# Fitting a nanobody to a mixed polar and nonpolar surface

How do you cover exposed hydrocarbon without stranding the polar groups beside it? That is the problem at this site on the galactitol-specific phosphotransferase enzyme IIB component from Clostridium sp. D5. Isoleucine, leucine and valine lie among serine, threonine and asparagine, which need hydrogen-bond partners once water is displaced.

Here is the target: MKEMQIMKKIVVACGSGIATSTTVASAIRELCAEERIPVKIESIDLKNLENEIQGADIYVGIINAAEIDKTGVKYGVETINGIPFLTGVGIEEEFEKLKKILLK

And here is our starting nanobody: EVQLQASGGGLVQAGGSLRLSCAASRSLSYFLLMGWYRQAPGKQRELVASILSDGSTDYPDSVKGRFAISRDNAENTVYLQMNSLKPEDTAVYYCNTITDSAESFWGQGTQVTVSS

The two are predicted to dock like this:
Amino acid sequence: MKEMQIMKKIVVACGSGIATSTTVASAIRELCAEERIPVKIESIDLKNLENEIQGADIYVGIINAAEIDKTGVKYGVETINGIPFLTGVGIEEEFEKLKKILLK
Amino acid sequence: EVQLQASGGGLVQAGGSLRLSCAASRSLSYFLLMGWYRQAPGKQRELVASILSDGSTDYPDSVKGRFAISRDNAENTVYLQMNSLKPEDTAVYYCNTITDSAESFWGQGTQVTVSS
């Protein structure tokens, strides 16, 4: 049995600069490492989203849920809510959603 | 360090209304996100309303149309208006903020009890 070894690309973006996107990216990287899931994760400023989302498989948004959904439809990418990784509430559920996308 | 003081809980009959307040020890301009969460006995804490620095809001379907989050920057206070309350809204309600430096702070809870 042969698996495709394509590393998926995650873009994490926040509208208030890069500090929150970097913190969320670090949290996701640690969780993926614990599960031995290879990923490429980029933390960016939302102002650069159009350029940086090219070639991404997953967008992690730190904005309201409706805007995350619109972004996913607009660019044809899977979406994850970044806020649980900052508050600590709902991390397990959101990471399970992310894992399902990464392992497709 | 940010301190959050939640208040306004109480006992109310089903169909009634309550307004919760969350007073912050700093200007709201330092926050990326402010939110209200609730935790009923034996359940996990869940989001009920959030407001971002740009004023956009989010609600889960369970409270959409009944709850409204708002803020008063002059008073450093975030509000949760809860209308058409149901017994299943009974919980301890907590306010939370996330700063521009990605720090998360929680207030003490305020009990909301909705009787049938």
């Amino acid at each position: 049995m042969k698996e495709m070894q394509i590393m998926k690309k995650i873009v994490v973006a926040c509208g208030s600069g890069i500090a929150t996107s970097t913190t969320v990216a670090s949290a996701i990287r640690e969780l993926c490492a614990e599960e031995r899931i290879p990923v490429k994760i980029e933390s960016i400023d939302l102002k650069n989203l159009e350029n940086e989302i090219q070639g991404a498989d997953i967008y992690v948004g730190i904005i309201n849920a409706a805007e995350i959904d619109k972004t996913g439809v607009k660019y044809g990418v899977e979406t994850i809510n970044g806020i649980p990784f900052l508050t600590g509430v709902g991390i397990e559920e959101e990471f399970e959603k992310l894992k399902k996308i990464l392992l497709k | 360090e940010v301190q959050l003081q939640a208040s306004g809980g109480g006992l109310v009959q089903a169909g009634g209304s309550l307004r919760l307040s969350c007073a912050a020890s700093r200007s709201l301009s330092y926050f990326l996100l402010m939110g209200w969460y609730r935790q009923a006995p034996g359940k996990q804490r869940e989001l009920v309303a959030s407001i971002l620095s740009d004023g956009s809001t989010d609600y889960p379907d369970s409270v959409k149309g009944r709850f409204a989050i708002s803020r008063d920057n002059a008073e450093n206070t975030v509000y949760l208006q809860m209308n058409s309350l149901k017994p299943e809204d009974t919980a301890v309600y907590y306010c939370n903020t996330i700063t521009d430096s990605a720090e998360s702070f929680w207030g003490q809870g305020t009990q909301v009890t909705v009787s049938s």

Every structure and binding outcome here is predicted, and none is measured. A script picks substitutions in the parent sequence, meaning the best design so far. Numbering runs sequentially along each chain, and residues belong to the nanobody unless I assign them to the target.

## 1. S56F and D58L

We begin in CDR2 with S56F and D58L. Ser56 hydrogen-bonds to target Asn64, while Asp58 rests against target Asn64 and Ala65, bonding to the latter's backbone. Predicted affinity falls sharply. The model cannot place this nanobody reliably, perhaps because neither new side chain can hydrogen-bond to that loop.

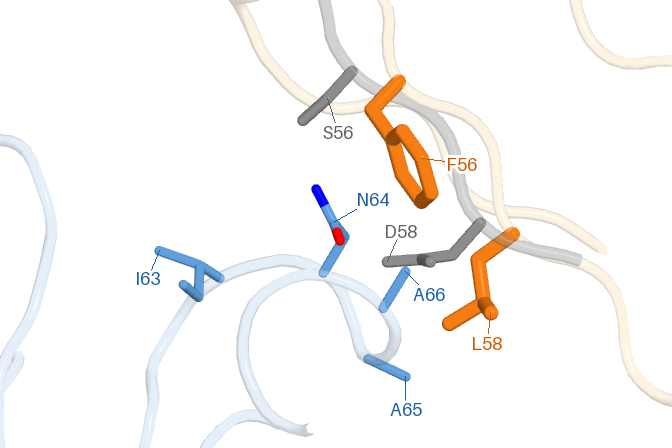
S56F and D58L near target Asn64 and Ala65, with old side chains gray, new ones orange and target residues blue. Each close-up shows one of several predicted models, with close polar atoms joined by dashes; a bond that most other predictions lack is treated as absent in the text.

## 2. D58N and A102G

D58N neutralizes that same aspartate, and A102G removes a CDR3 methyl group lying against Thr20 and Thr23 on a target helix. The design scores below the parent sequence. Both new residues only graze the target, losses that probably outweigh a new contact between Ile98 and target Ile83.

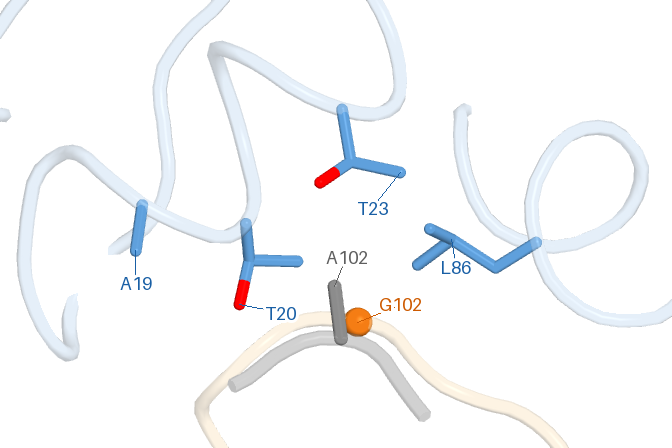
A102G beside target Thr20 and Thr23.

## 3. L32F and D100H

Now take L32F in CDR1 and D100H in CDR3. Leu32 touches target Cys14 and Thr20, while Asp100 skims target Ser16, Ala19 and Thr20. Computed binding goes up, and this becomes the parent sequence.

Phe32 lies against target Cys14, Ser16 and Ile62. His100 hydrogen-bonds to target Ser16, and Asp58 gains a bond to target Asn64. The broader ring, the new bonds or both could be responsible.

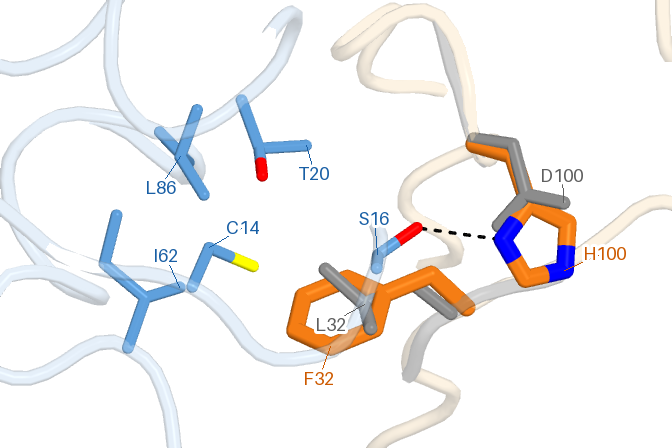
L32F and D100H around target Cys14, Ser16 and Ile62.

## 4. F32H and H100T

F32H and H100T replace the ring beside target Cys14 and Ile62 and the hydrogen-bond partner of target Ser16. By the model, this design is less likely to bind. His32 bonds to the target's Ser16 and Ile62 backbone, but Thr100 hardly reaches the surface, and CDR2 loses contacts with target Asn64. The new bonds apparently cannot cover those losses.

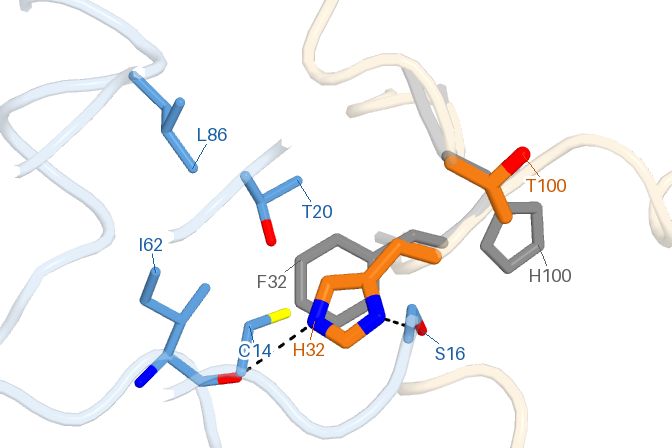
F32H and H100T around target Cys14, Ser16 and Ile62.

## 5. S101E and S104N

S101E and S104N alter two lightly engaged CDR3 serines, the first near target Ala19, the second near target Leu86 and Thr87. The pair is computed to be favorable, so we carry both forward.

Asn104 nestles against target Thr87 and hydrogen-bonds to the target backbone at Leu86 and Thr87. Glu101 stays peripheral, and Asp58 loses its bonds. The amide's longer reach is a plausible explanation, though neither substitution is tested alone.

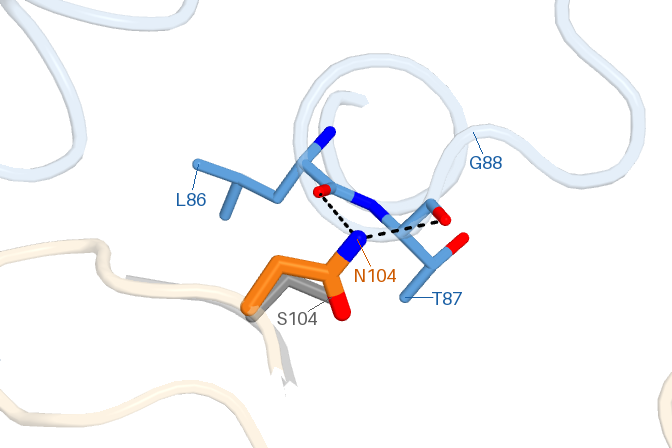
S104N beside target Leu86, Thr87 and Gly88.

## 6. L33P and E101D

Next come L33P, where CDR1 meets target Ile83, and E101D, where the glutamate just brushes target Ala19. Computed binding drops steeply. Both contacts persist, and a bond to target Asn64 merely shifts from the Thr57 backbone to Ser56, so the contacts explain little. Proline may distort CDR1.

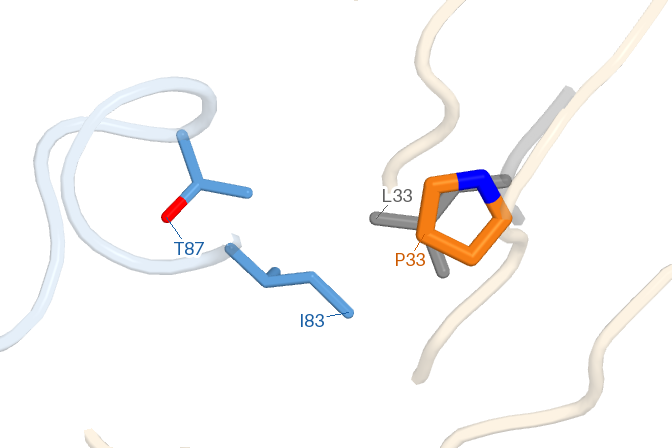
L33P near target Ile83 and Thr87.

## 7. L52F

L52F enlarges a CDR2 leucine that sits against target Ile63 and Asn64. Predicted affinity rises, giving us a new parent sequence.

Phe52 keeps those neighbors and also reaches target Ile83. Ser56 bonds to target Asn64 as the Thr57 backbone lets go, and Asp58 regains its bond to the target's Ala65 backbone. Here one substitution earns the credit, probably because its ring bridges two isoleucines.

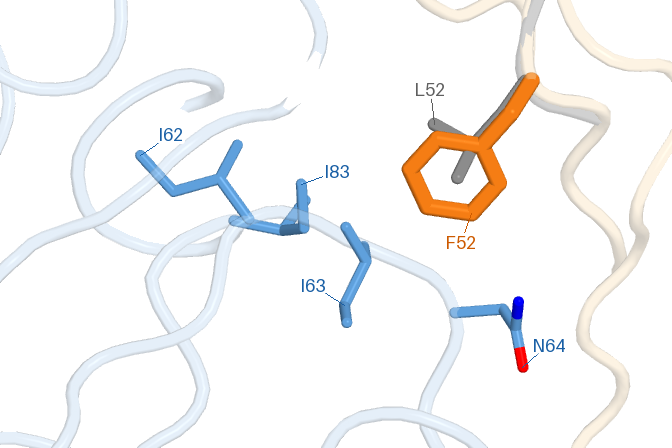
L52F among target Ile63, Asn64 and Ile83.

## 8. A102L

With A102L, we add bulk where alanine meets target Thr20 and Thr23. This scores far below the parent sequence. Leu102 touches the same threonines, but Asn104 loses its bond to target Leu86, and framework Trp106 leaves target Thr87. The larger side chain may wedge CDR3 away.

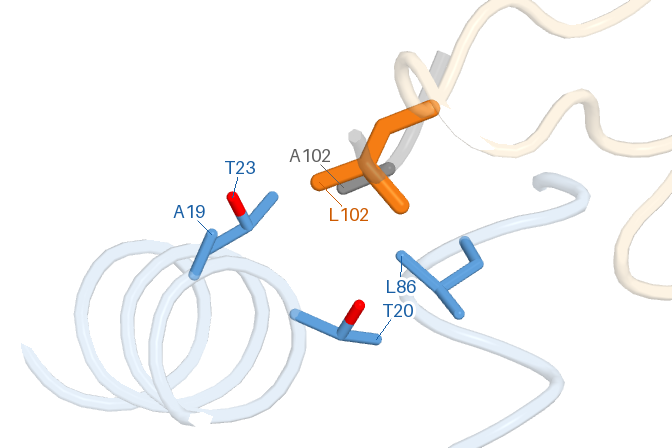
A102L facing target Thr20, Thr23 and Leu86.

## 9. F32P

What does F32P do to the contact with target Cys14, Ser16 and Ile62? It is computed to be unfavorable. Pro32 retains only target Ser16, presumably because its compact ring cannot span the patch.

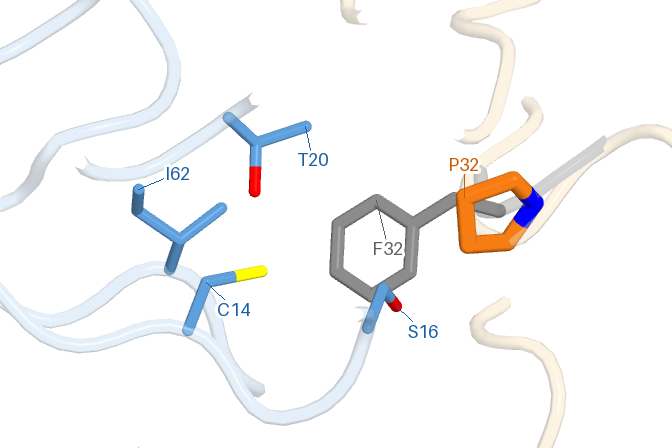
F32P near target Cys14, Ser16 and Ile62.

## 10. F32W

F32W offers a larger aromatic to the phenylalanine's partners, target Cys14, Ser16 and Ile62. Predicted affinity falls. Trp32 keeps them all and adds target Thr20, while Ser56 loses its packing against target Asn64. The cause is unclear, though the bulky indole might shift the nanobody.

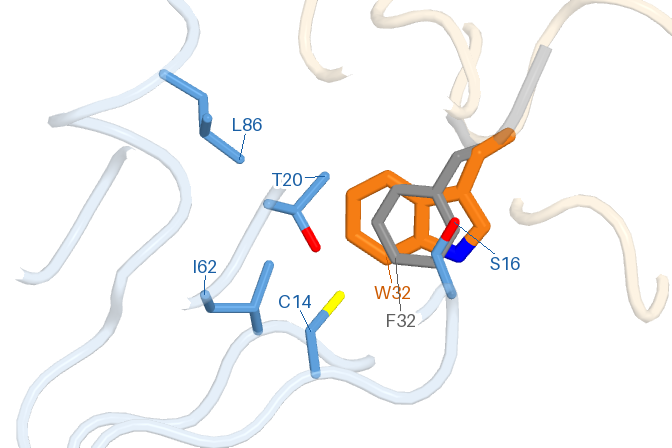
F32W near target Cys14, Ser16, Thr20 and Ile62.

## 11. F52L and D58E

F52L removes the ring that reaches target Ile83, and D58E lengthens the acid beside target Asn64 and Ala65. Computed binding goes down. Glu58 hydrogen-bonds to both of those residues, but Leu52 falls short of target Ile83. Undoing design 7 could explain the decline by itself, so glutamate's effect remains open.

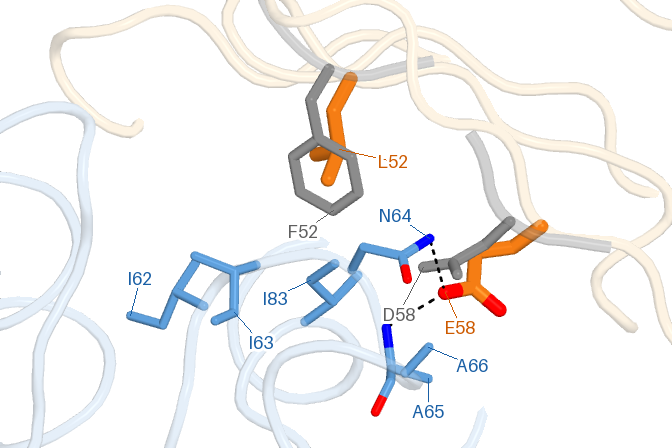
F52L and D58E near target Asn64, Ala65 and Ile83.

## 12. F32V and T99N

F32V shrinks the residue covering target Cys14, Ser16 and Ile62, while T99N changes one that scarcely meets target Thr20. The model makes this design less likely to bind. Val32 touches only target Ser16, Asn99 remains marginal, and Ile98 and Asn104 lose hold of target Thr87. Thinner packing in both loops is a likely cause.

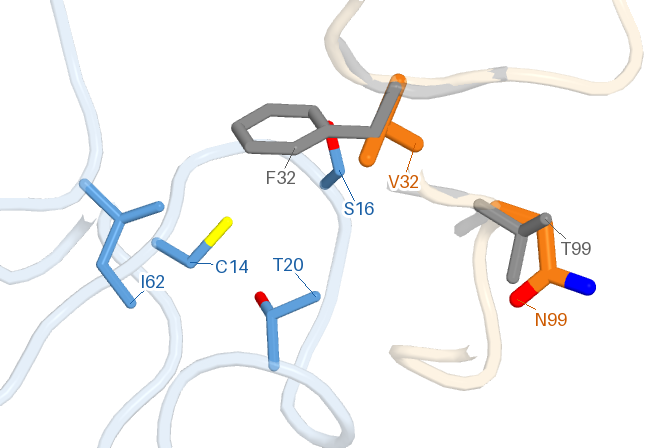
F32V and T99N near target Cys14, Ser16 and Thr20.

## 13. D58I and N104T

D58I and N104T both replace partners of the target backbone: Asp58 bonds to target Ala65, and Asn104 to target Leu86 and Thr87. Predicted affinity falls a long way. Ile58 merely touches target Asn64, Thr104 keeps only the bond to target Leu86, and Ser56 disengages. Phe32 picks up target Thr20, but that seems poor compensation for the lost hydrogen bonds.

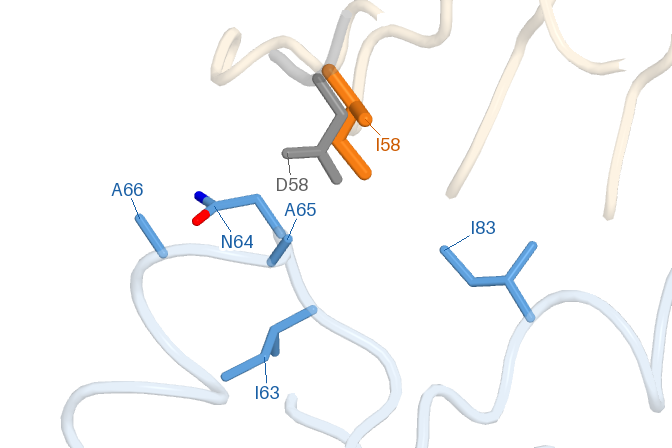
D58I beside target Asn64 and Ala65.

## 14. S56A and I98R

S56A deletes the hydroxyl bonded to target Asn64, and I98R puts a charge where isoleucine covers target Leu86 and Thr87. The pair is computed to be strongly unfavorable.

Ala56 still touches its neighbor but cannot bond to it. Arg98 bonds to the target's Leu86 backbone, yet Asn104 loses its own backbone partners and Ala102 leaves target Thr23. Arginine may displace CDR3, although the missing hydroxyl could also matter.

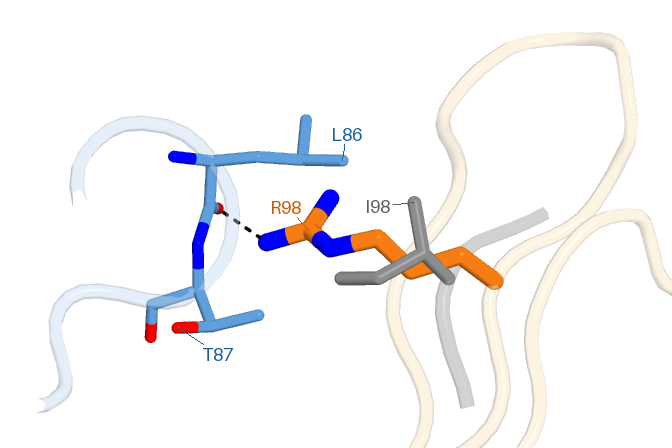
I98R beside target Leu86 and Thr87.

## 15. S56N

S56N exchanges that hydroxyl, the partner of target Asn64, for an amide. Computed binding is essentially unchanged, and the parent sequence stays. Asn56 touches target Asn64 without hydrogen-bonding, which suggests that this particular bond is dispensable.

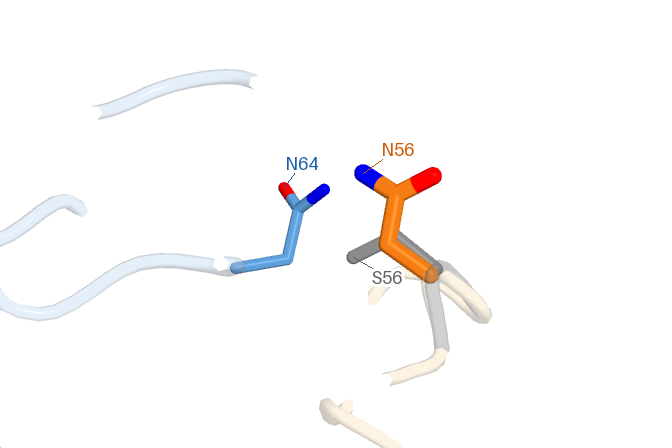
S56N beside target Asn64.

## 16. L33G and D58F

L33G strips the side chain from target Ile83, while D58F replaces the acid bonded to the target's Ala65 backbone. The design scores far below the parent sequence. Gly33 makes no lasting contact, Phe58 touches target Ala65 without bonding, and Asn104 and Trp106 lose packing against target Thr87. A looser CDR1 and the missing carboxylate may both contribute.

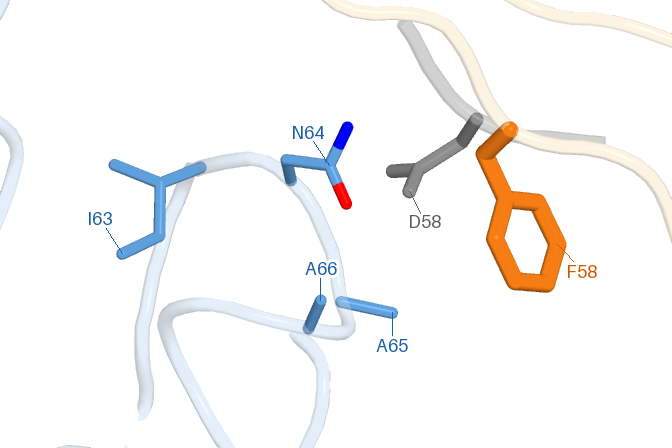
D58F near target Asn64 and Ala65.

## 17. F32Y and F52L

F32Y adds a hydroxyl to the ring on target Cys14, Ser16 and Ile62, and F52L shortens the residue spanning target Ile63, Asn64 and Ile83. Predicted affinity holds about level, so we keep the parent sequence.

Tyr32 preserves the packing and bonds to the target's Ile62 backbone, while Leu52 loses target Ile83. Target Asn64 now bonds to Asp58 and the Thr57 backbone instead of Ser56. Given design 7, tyrosine may be offsetting the cost of leucine.

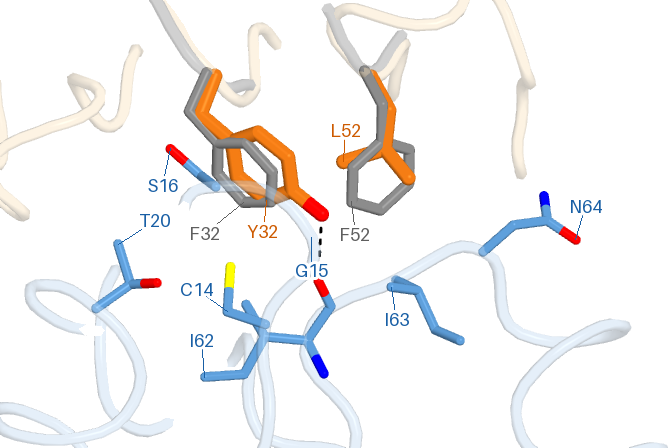
F32Y and F52L near target Cys14, Ser16, Ile62, Ile63 and Asn64.

## What the target asks of a binder

The best overall is design 7, carrying L32F, L52F, D100H, S101E and S104N. It scores far above the start, with a confidently predicted interface.

Its sequence is: EVQLQASGGGLVQAGGSLRLSCAASRSLSYFFLMGWYRQAPGKQRELVASIFSDGSTDYPDSVKGRFAISRDNAENTVYLQMNSLKPEDTAVYYCNTITHEAENFWGQGTQVTVSS

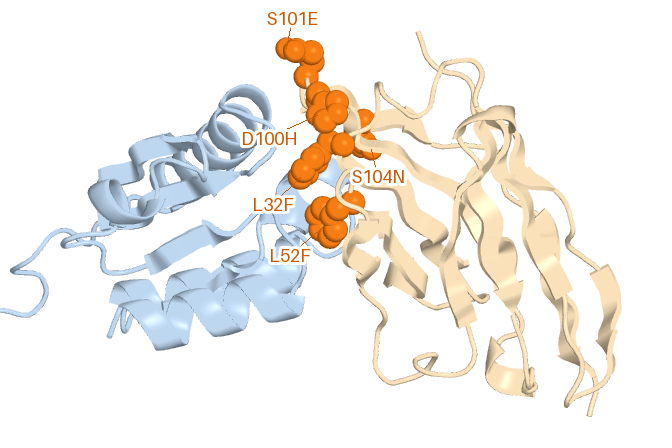
The final complex, with the target pale blue, the nanobody pale orange and side chains that differ from the start as orange spheres.

For packing, the predictions favor phenylalanine at binder position 32, over target Cys14, Ser16 and Ile62, and at 52, between target Ile63 and Ile83. Tyrosine is a plausible alternative at 32. Around these rings, Leu33 covers target Ile83, Ile98 covers target Leu86 and Thr87, and framework Tyr37, Arg45 and Trp106 meet target Val89.

For hydrogen bonding, they favor His100 at target Ser16, with Asp58 and Asn104 engaging the target backbone. Position 56 accepts serine or asparagine, and position 102 appears to suit a side chain as small as alanine's.

The predictions argue most directly against proline or tryptophan at 32 and leucine at 102. With less certainty, because those substitutions come in pairs, they also discourage hydrophobic residues at 58, proline or glycine at 33, and arginine at 98.